# Designing a minibinder against a Pleosporales fascin domain

The binder covers a patch of short strands and surrounding loops on a fascin domain-containing protein from Pleosporales. Its starting form is a helical protein of 91 residues.

Target sequence: MAPPPEGSQFYQLQTKSATAAVSGQWVALKTGSTSYSLAAQQAAATKFFVNKYTPTGTFAVYNADDTRQLALQGPNGILLSLVDATNPSTDTIPKGTLMEWATFTLDNNVLFVKDGSTLVNRTFVAVKGSGSDYSVALYDGASTTTSNITPVTINIVKA

Starting binder: MKEIIEEAKEKLEKLDNAIAHELIVILENAKNVDELVDKAFKALKAREEFIKAPFAEKVKDFSDAEKNEEKKIEEAKEILKEAIELLKKEQ

Backbone model:
Amino acid sequence: MAPPPEGSQFYQLQTKSATAAVSGQWVALKTGSTSYSLAAQQAAATKFFVNKYTPTGTFAVYNADDTRQLALQGPNGILLSLVDATNPSTDTIPKGTLMEWATFTLDNNVLFVKDGSTLVNRTFVAVKGSGSDYSVALYDGASTTTSNITPVTINIVKA
Amino acid sequence: MKEIIEEAKEKLEKLDNAIAHELIVILENAKNVDELVDKAFKALKAREEFIKAPFAEKVKDFSDAEKNEEKKIEEAKEILKEAIELLKKEQ
């Protein structure tokens, strides 16, 4: 994997929510995991850098540690997990799953998506796992899910 | 009614792609047949435009390993047309 371009501005991603347990948390990648999770300490937060894709007005978001890409992936469209993807343009996507990358928007220092969807109530959510662990996903805003989800806004913070 | 909508949703689930998911959400939430028609065909049109856009390359892998997106859009249209026809007969 290539190092970040020299002079790159780095960013970290922090949640904001009406629910205290998932507010003020940092998007981080645990060693050995490909799914992003929430960490209490900014020191654990992944540093990202971005490149604009002018034709779409969207951004690719790269993990600064190894220049892998931030992506959205799920078994269906209800919840798309925030994941760390190596070479998403060439990766084999398992049948029955969706993956999306380079579709992020940064308006008003808020991370979101622009991907052609007409669903108007989509929101990022913290997804409760085992214990106090949370992952992050994009929720379609409409479908029933058995997952324990809590809406969050993802703020972009200069590092 | 509910039975017609559920059958359409089951058929759409077998397509296993982003447009089918969006149409399922529309079927679950439309208040009446007119709203269903409006939202469903707007979503189909947006999907057709999206696959033609410069960004479609990054999203082809998004929808799954199926490479015939055009054919899947047409299959989704036929599923919706059948469901809409049946719903209108019940009115």

Every structure and effect described here comes from computer prediction rather than measurement. Mutated positions belong to the binder, and the residues they touch belong to the target. Each design is built on, and compared with, the best design so far.

## The starting contacts of helix 2 and its neighbours

The first design combines His21→Lys and Asp61→Asn. His21 hydrogen-bonds to Asp140 and the Gly77 backbone and lies against Ile78, while Asp61 rests on Trp101. The result is expected to be a weaker binder. It has no reliable placement on the target, so any explanation is tentative, but flexible lysine may be a poor substitute for a ring.

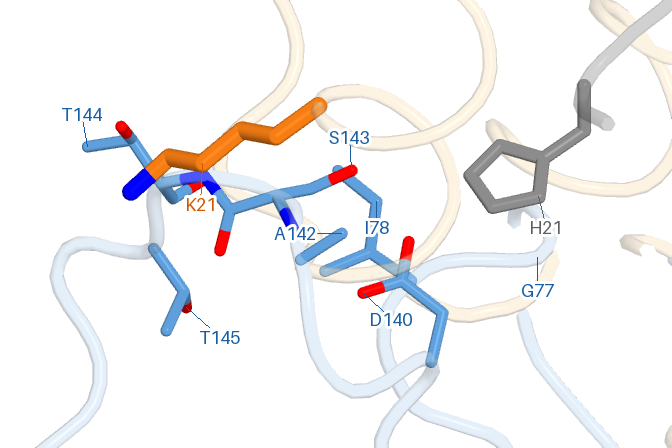
His21→Lys overlaid on the earlier pose near target Gly77, Ile78 and Asp140, with the old side chain gray, the new one orange and target residues blue. The close-ups each come from a single predicted structure, whose polar contacts are dashed; a bond that most other predictions lack is treated as absent in the text.

Next come Glu22→Gly and Val25→Asn. Glu22 hydrogen-bonds to Thr118, and both residues lean on Leu119. A weaker binder is predicted, with no trustworthy pose. Glycine removes the hydrogen-bonding side chain and tends to loosen helices, while asparagine replaces a hydrophobic contact, so either could be responsible.

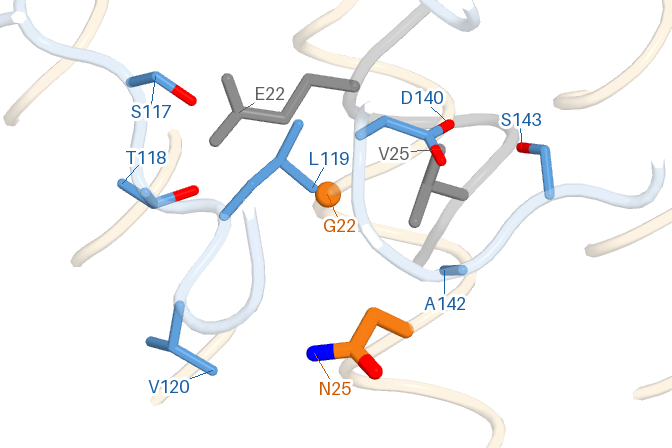
Glu22→Gly and Val25→Asn beside target Ser117, Thr118 and Leu119.

His21→Lys returns with Lys58→Leu, which replaces a loop residue lying against Tyr53, Trp101 and Ala102. This design is also expected to bind more weakly, and its position is uncertain. The shared Lys21 is a suspect, although it is never tested alone.

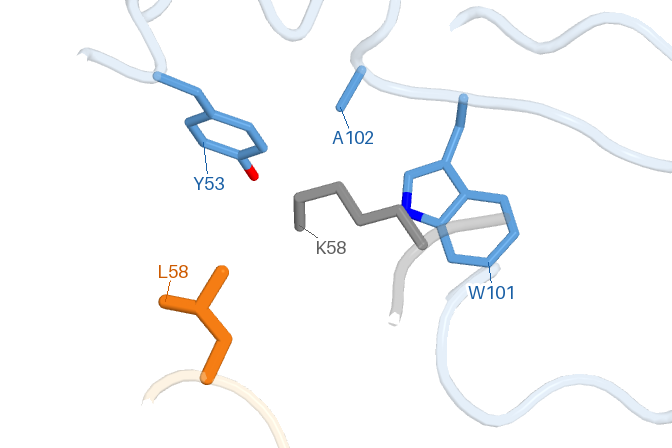
Lys58→Leu overlaid on the earlier pose near target Tyr53, Trp101 and Ala102.

## The strand around Leu98

Asp16→Thr is paired with Ala18→Phe. Asp16 hydrogen-bonds to the Gly96 backbone, and Ala18 only grazes Leu98. The pair is expected to make a far stronger binder and is carried forward. Thr16 touches Gly96 and Thr97, while Phe18 spreads over Leu80, Leu98, Met99 and Glu100, a largely hydrophobic patch suited to a ring. The binder also shifts, gaining hydrogen bonds from Glu22 to the Leu119 backbone and from Arg47 to the Asp115 backbone. The gain may reflect this reseating as much as either side chain.

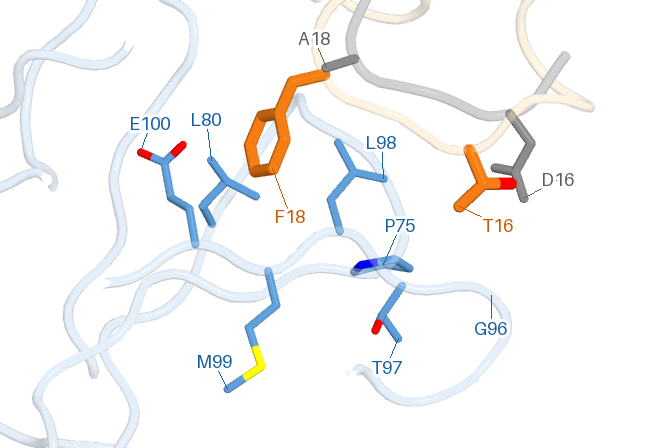
Asp16→Thr and Ala18→Phe with target Leu80 and the stretch from Gly96 to Glu100.

The following design carries His21→Ala and Phe55→Leu. His21 still bonds to Gly77 and Asp140, whereas Phe55 now just brushes Tyr53. The prediction is a much weaker binder. Leu55 picks up Thr56, but Ala21 hardly reaches Gly77 and Leu98, and Glu22 loses its bond to Leu119. Emptying the space the histidine fills seems the likelier cause.

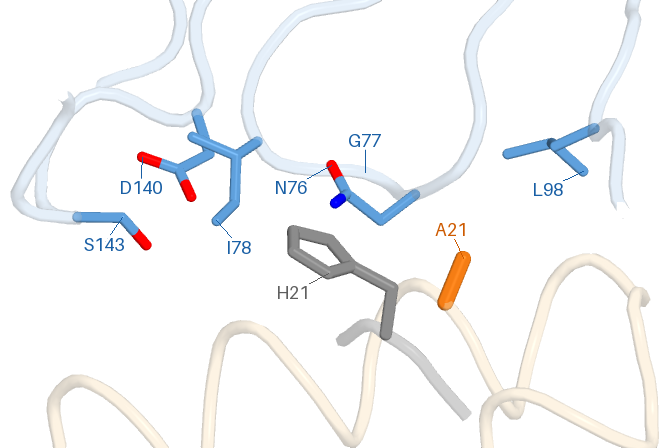
His21→Ala near target Gly77, Ile78, Leu98 and Asp140.

Phe18→Tyr alters the ring covering Leu80 and Leu98, and the accompanying Ala46→Asn alters a residue at the fringe of Gly116 and Thr118. Expected binding is far weaker, and no dependable pose emerges. Burying the tyrosine hydroxyl could be costly, as could fitting asparagine beside the target loop; the two cannot be separated.

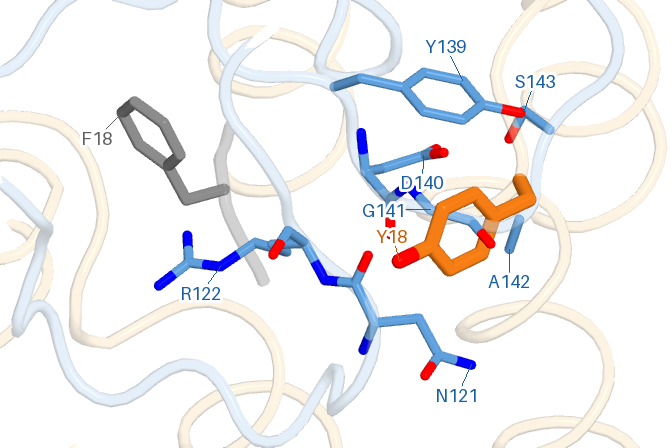
Phe18→Tyr overlaid on the earlier pose, with target Asn121, Arg122 and Tyr139 to Ser143 drawn.

## The Tyr53 edge and the central patch

Pro54→Lys and Phe55→Tyr change the end of helix 3, where Pro54 skims Pro55 and Thr56, and Phe55 skims Tyr53. This is expected to be a stronger binder, so both mutations stay. The Lys54 backbone hydrogen-bonds to Tyr53, and binder Ala53 settles against Thr56, while Tyr55 only grazes Tyr53 and Thr90. Removing proline frees a backbone NH and relaxes the local geometry, which may matter more than lysine's charge.

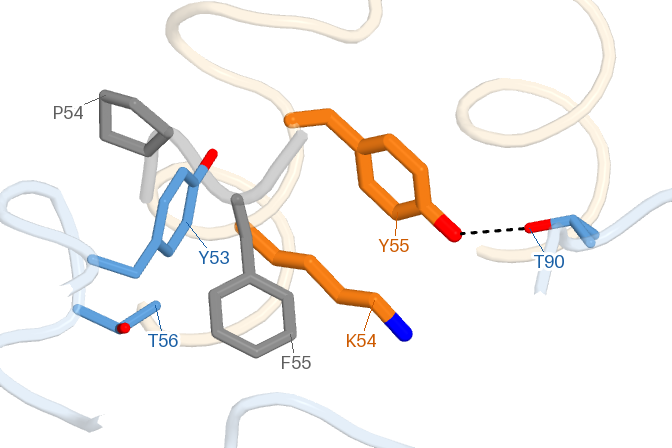
Pro54→Lys and Phe55→Tyr near target Tyr53, Thr56 and Thr90, with the old binder overlaid on the new pose.

Asn17→His comes with Phe18→Ala, changing a marginal contact with Leu98 and removing the ring from the central patch. Predicted binding is about the same, and the design is not kept. His17 remains marginal, while Ala18 gives up most of the packing. Binder Ala53 gains a backbone bond to Tyr53, which might compensate for this and for Glu22's lost bonds to Ser117 and Leu119. Phe18 appears dispensable in this setting.

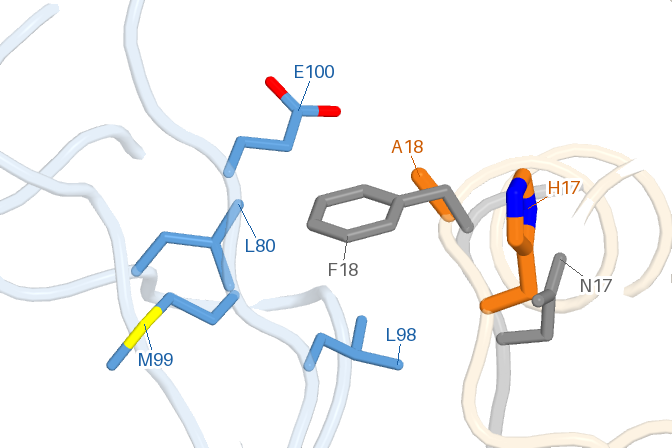
Phe18→Ala and Asn17→His with target Leu80, Leu98, Met99 and Glu100.

## Around the loop from Lys114 to Leu119

The next pair is Asn17→Ile and Glu22→Leu. Asn17 is barely within reach of Leu98, but Glu22 hydrogen-bonds to Ser117, Thr118 and the backbone of Thr118 and Leu119. A far weaker binder is expected. Ile17 stays peripheral, and Leu22 lies against Ser117 and Leu119 without hydrogen bonds. Leaving the loop's polar groups without a partner probably explains the drop.

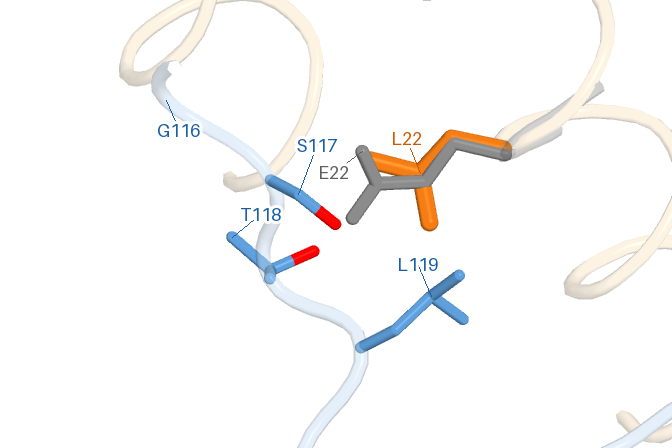
Glu22→Leu beside target Gly116 to Leu119.

Ala46→Ile enlarges a residue that just reaches Gly116 and Thr118, while Ala65→Ser changes one resting on Thr90. Expected strength is essentially unchanged, so neither is retained. Ile46 packs against the loop, but Ser65 has no lasting contact and Glu22 loses its Leu119 bond. Gains and losses may cancel.

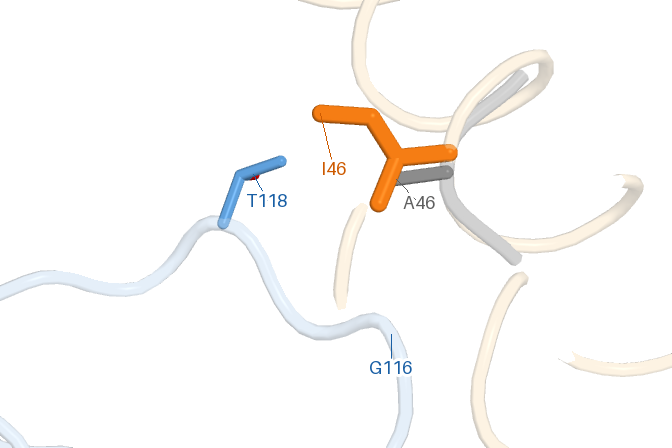
Ala46→Ile beside target Gly116 and Thr118.

Lys42→Ile and Val59→Thr both lie at the margins: Lys42 brushes Thr118, and Val59 has no consistent target contact. The design is expected to be a stronger binder and becomes the best design so far. The new residues are just as peripheral, though binder Ala56 now meets Pro55. These contacts do little to explain the gain, which may be an indirect effect on the binder's shape.

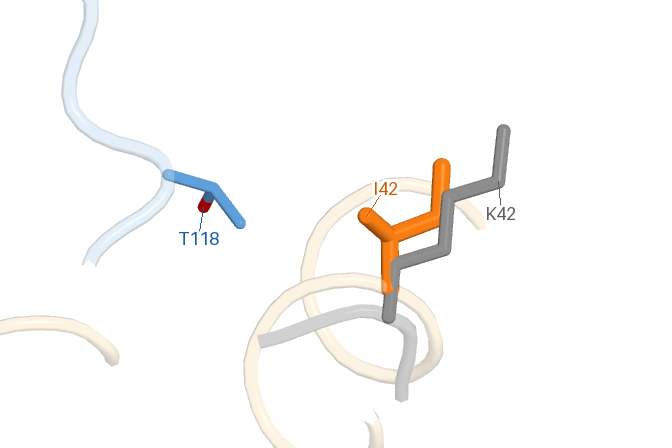
Lys42→Ile near target Thr118.

His21→Phe replaces the ring that bonds to Gly77 and Asp140, and Asn29→Thr changes a residue away from the target. No real change in binding is predicted, and both are set aside. Thr29 stays out of contact, while Phe21 lies against Asn76, Gly77 and Leu98 with none of histidine's hydrogen bonds. Considering the lysine and alanine designs, a space-filling ring may be what counts here.

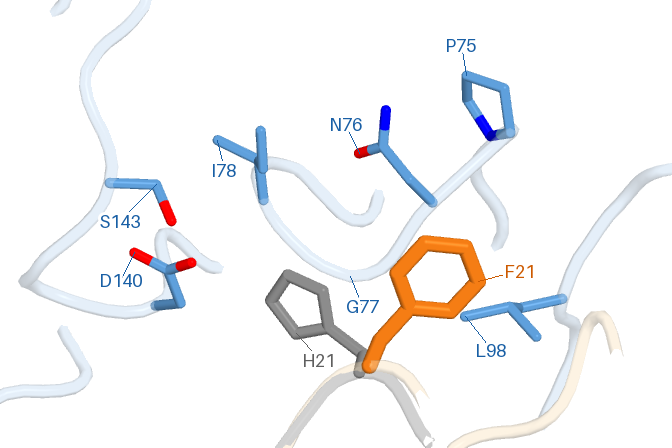
His21→Phe among target Asn76, Gly77, Leu98 and Asp140.

Ala43→Phe, at a position skimming Thr118, is combined with Ala65→Ser, at the Thr90 contact. The design is expected to bind about equally well and is not adopted. Phe43 covers Ser117 and Thr118, and Ser65 again leaves the target. Glu22 loses packing with Thr118 and Phe50 with Gly116, while new backbone bonds form to Tyr53. The added bulk seems to redistribute contacts without a net gain.

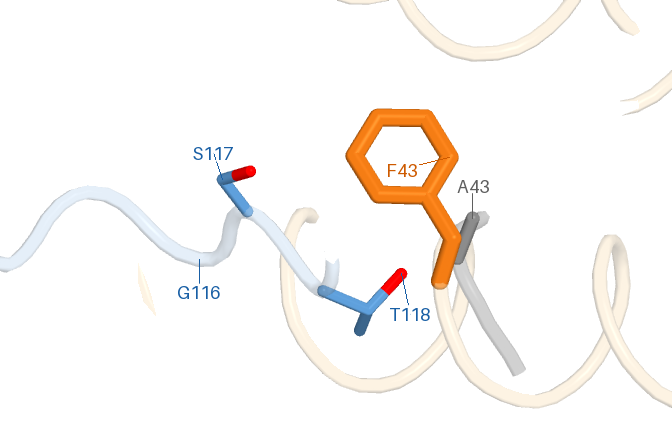
Ala43→Phe beside target Gly116, Ser117 and Thr118.

Glu22→Lys and Ala56→Glu alter the hydrogen-bond partner of Ser117 to Leu119 and the small residue against Pro55. The expectation is a much weaker binder. Lys22 keeps only a contact with Ser117, and Glu56 sits loosely near Tyr53 and Pro55. Lysine cannot accept hydrogen bonds as glutamate does, a plausible cause, though the poorer packing at position 56 may contribute.

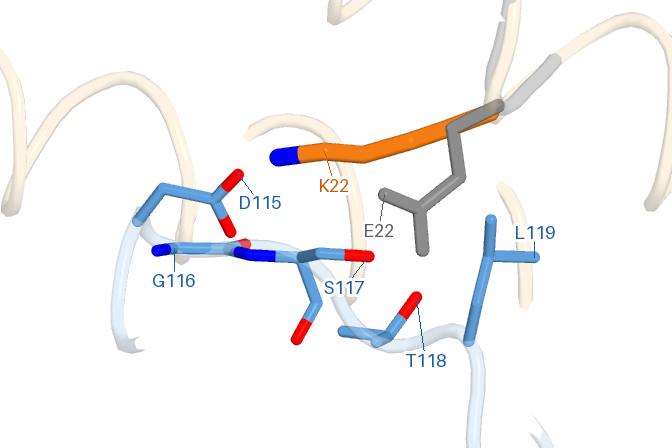
Glu22→Lys beside target Asp115 to Leu119.

## The surface around Asp115 and Gly116

Phe50→Tyr is tried with Tyr55→Phe. Phe50 spans Thr56, Thr103, Lys114, Asp115 and Gly116, whereas Tyr55 lightly touches Tyr53 and Thr90. Predicted binding holds level, and the best design so far stands. Tyr50 retains Thr56, Asp115 and Gly116, and Phe55 still grazes Tyr53. Neither hydroxyl appears important, which suggests that Pro54→Lys supplies the earlier gain at this edge.

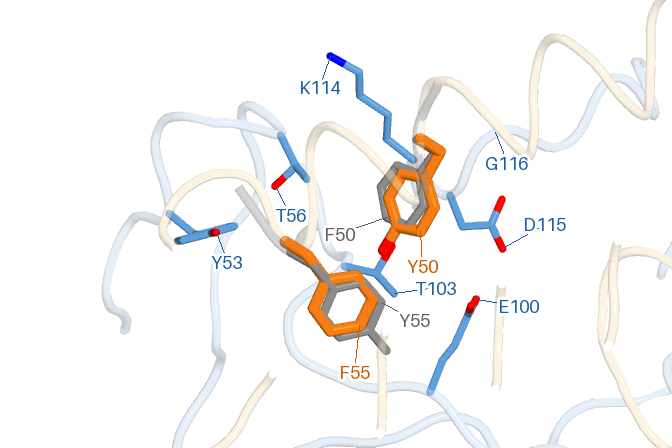
Phe50→Tyr and Tyr55→Phe with target Tyr53, Thr56, Thr103 and Lys114 to Gly116.

Glu22→Tyr and Phe50→His change both the hydrogen bonds to Ser117 through Leu119 and the broad contact around Asp115. The design is expected to be neither stronger nor weaker, and is left aside. His50 keeps Asp115 and Gly116, while Tyr22 lies against Ser117 and Leu119 and hydrogen-bonds to Asp115. Unlike leucine and lysine, tyrosine finds another polar anchor on this loop, which may be why it is tolerated.

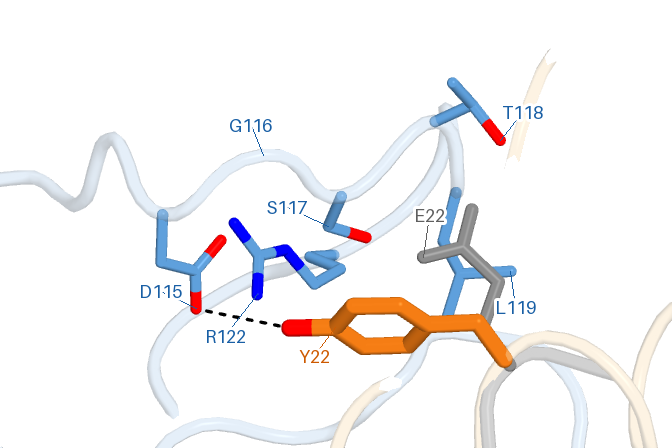
Glu22→Tyr with target Asp115 to Leu119 and Arg122.

Phe18→Gln removes the ring over Leu80 and Leu98, and Ala46→Ser changes the light contact with Gly116 and Thr118. Binding is expected to stay much the same, so these mutations are not kept. Gln18 makes only glancing contacts, but Ser46 hydrogen-bonds to the Gly116 backbone. Further bonds, from binder Ala53 to Tyr53 and from Lys54 to Trp101, may offset the lost packing.

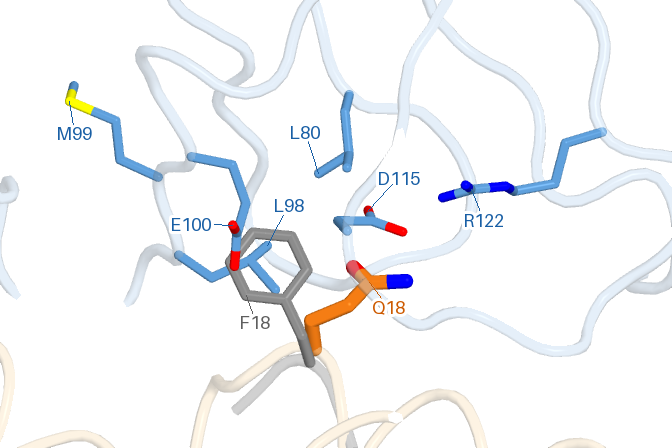
Phe18→Gln near target Leu80, Leu98, Glu100, Asp115 and Arg122.

## What the predictions favor on this target

The best design overall carries Asp16→Thr, Ala18→Phe, Lys42→Ile, Pro54→Lys, Phe55→Tyr and Val59→Thr. It is expected to be a far stronger binder than the starting protein, and its interface is predicted with confidence.

Final binder: MKEIIEEAKEKLEKLTNFIAHELIVILENAKNVDELVDKAFIALKAREEFIKAKYAEKTKDFSDAEKNEEKKIEEAKEILKEAIELLKKEQ

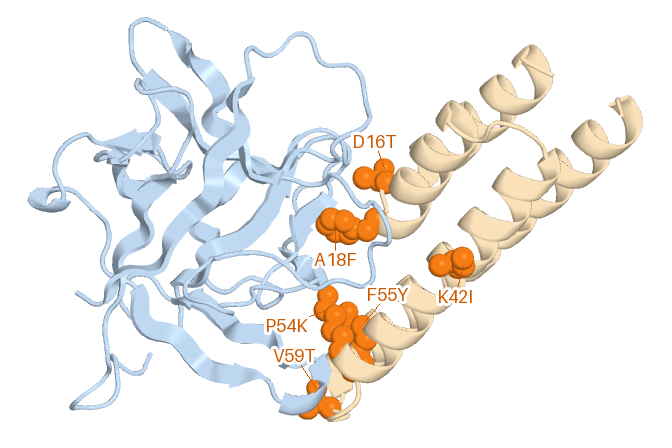
The final complex, with the target pale blue, the binder pale orange and side chains that differ from the start as orange spheres.

The predictions favor a side chain at binder position 22 that hydrogen-bonds to the target loop from Asp115 to Leu119: glutamate, or alternatively tyrosine. Position 21 suits a ring, histidine or phenylalanine, against Gly77. Phe18 covers Leu80 and Leu98 and arrives with Thr16 in the largest gain, although later designs tolerate alanine or glutamine at 18.

Position 50 accepts phenylalanine, tyrosine or histidine over Asp115 and Gly116, supported by Arg47's bond to the loop and Val25's contact with Leu119. At the Tyr53 edge, the models favor a backbone free to hydrogen-bond at position 54, with small alanines nearby against Pro55 and Thr56.

The choices to avoid, each seen only alongside another mutation, are glycine, leucine or lysine at 22, alanine or lysine at 21, and Tyr18 combined with Asn46. Extra bulk at 43 or 46 adds contact without a predicted benefit.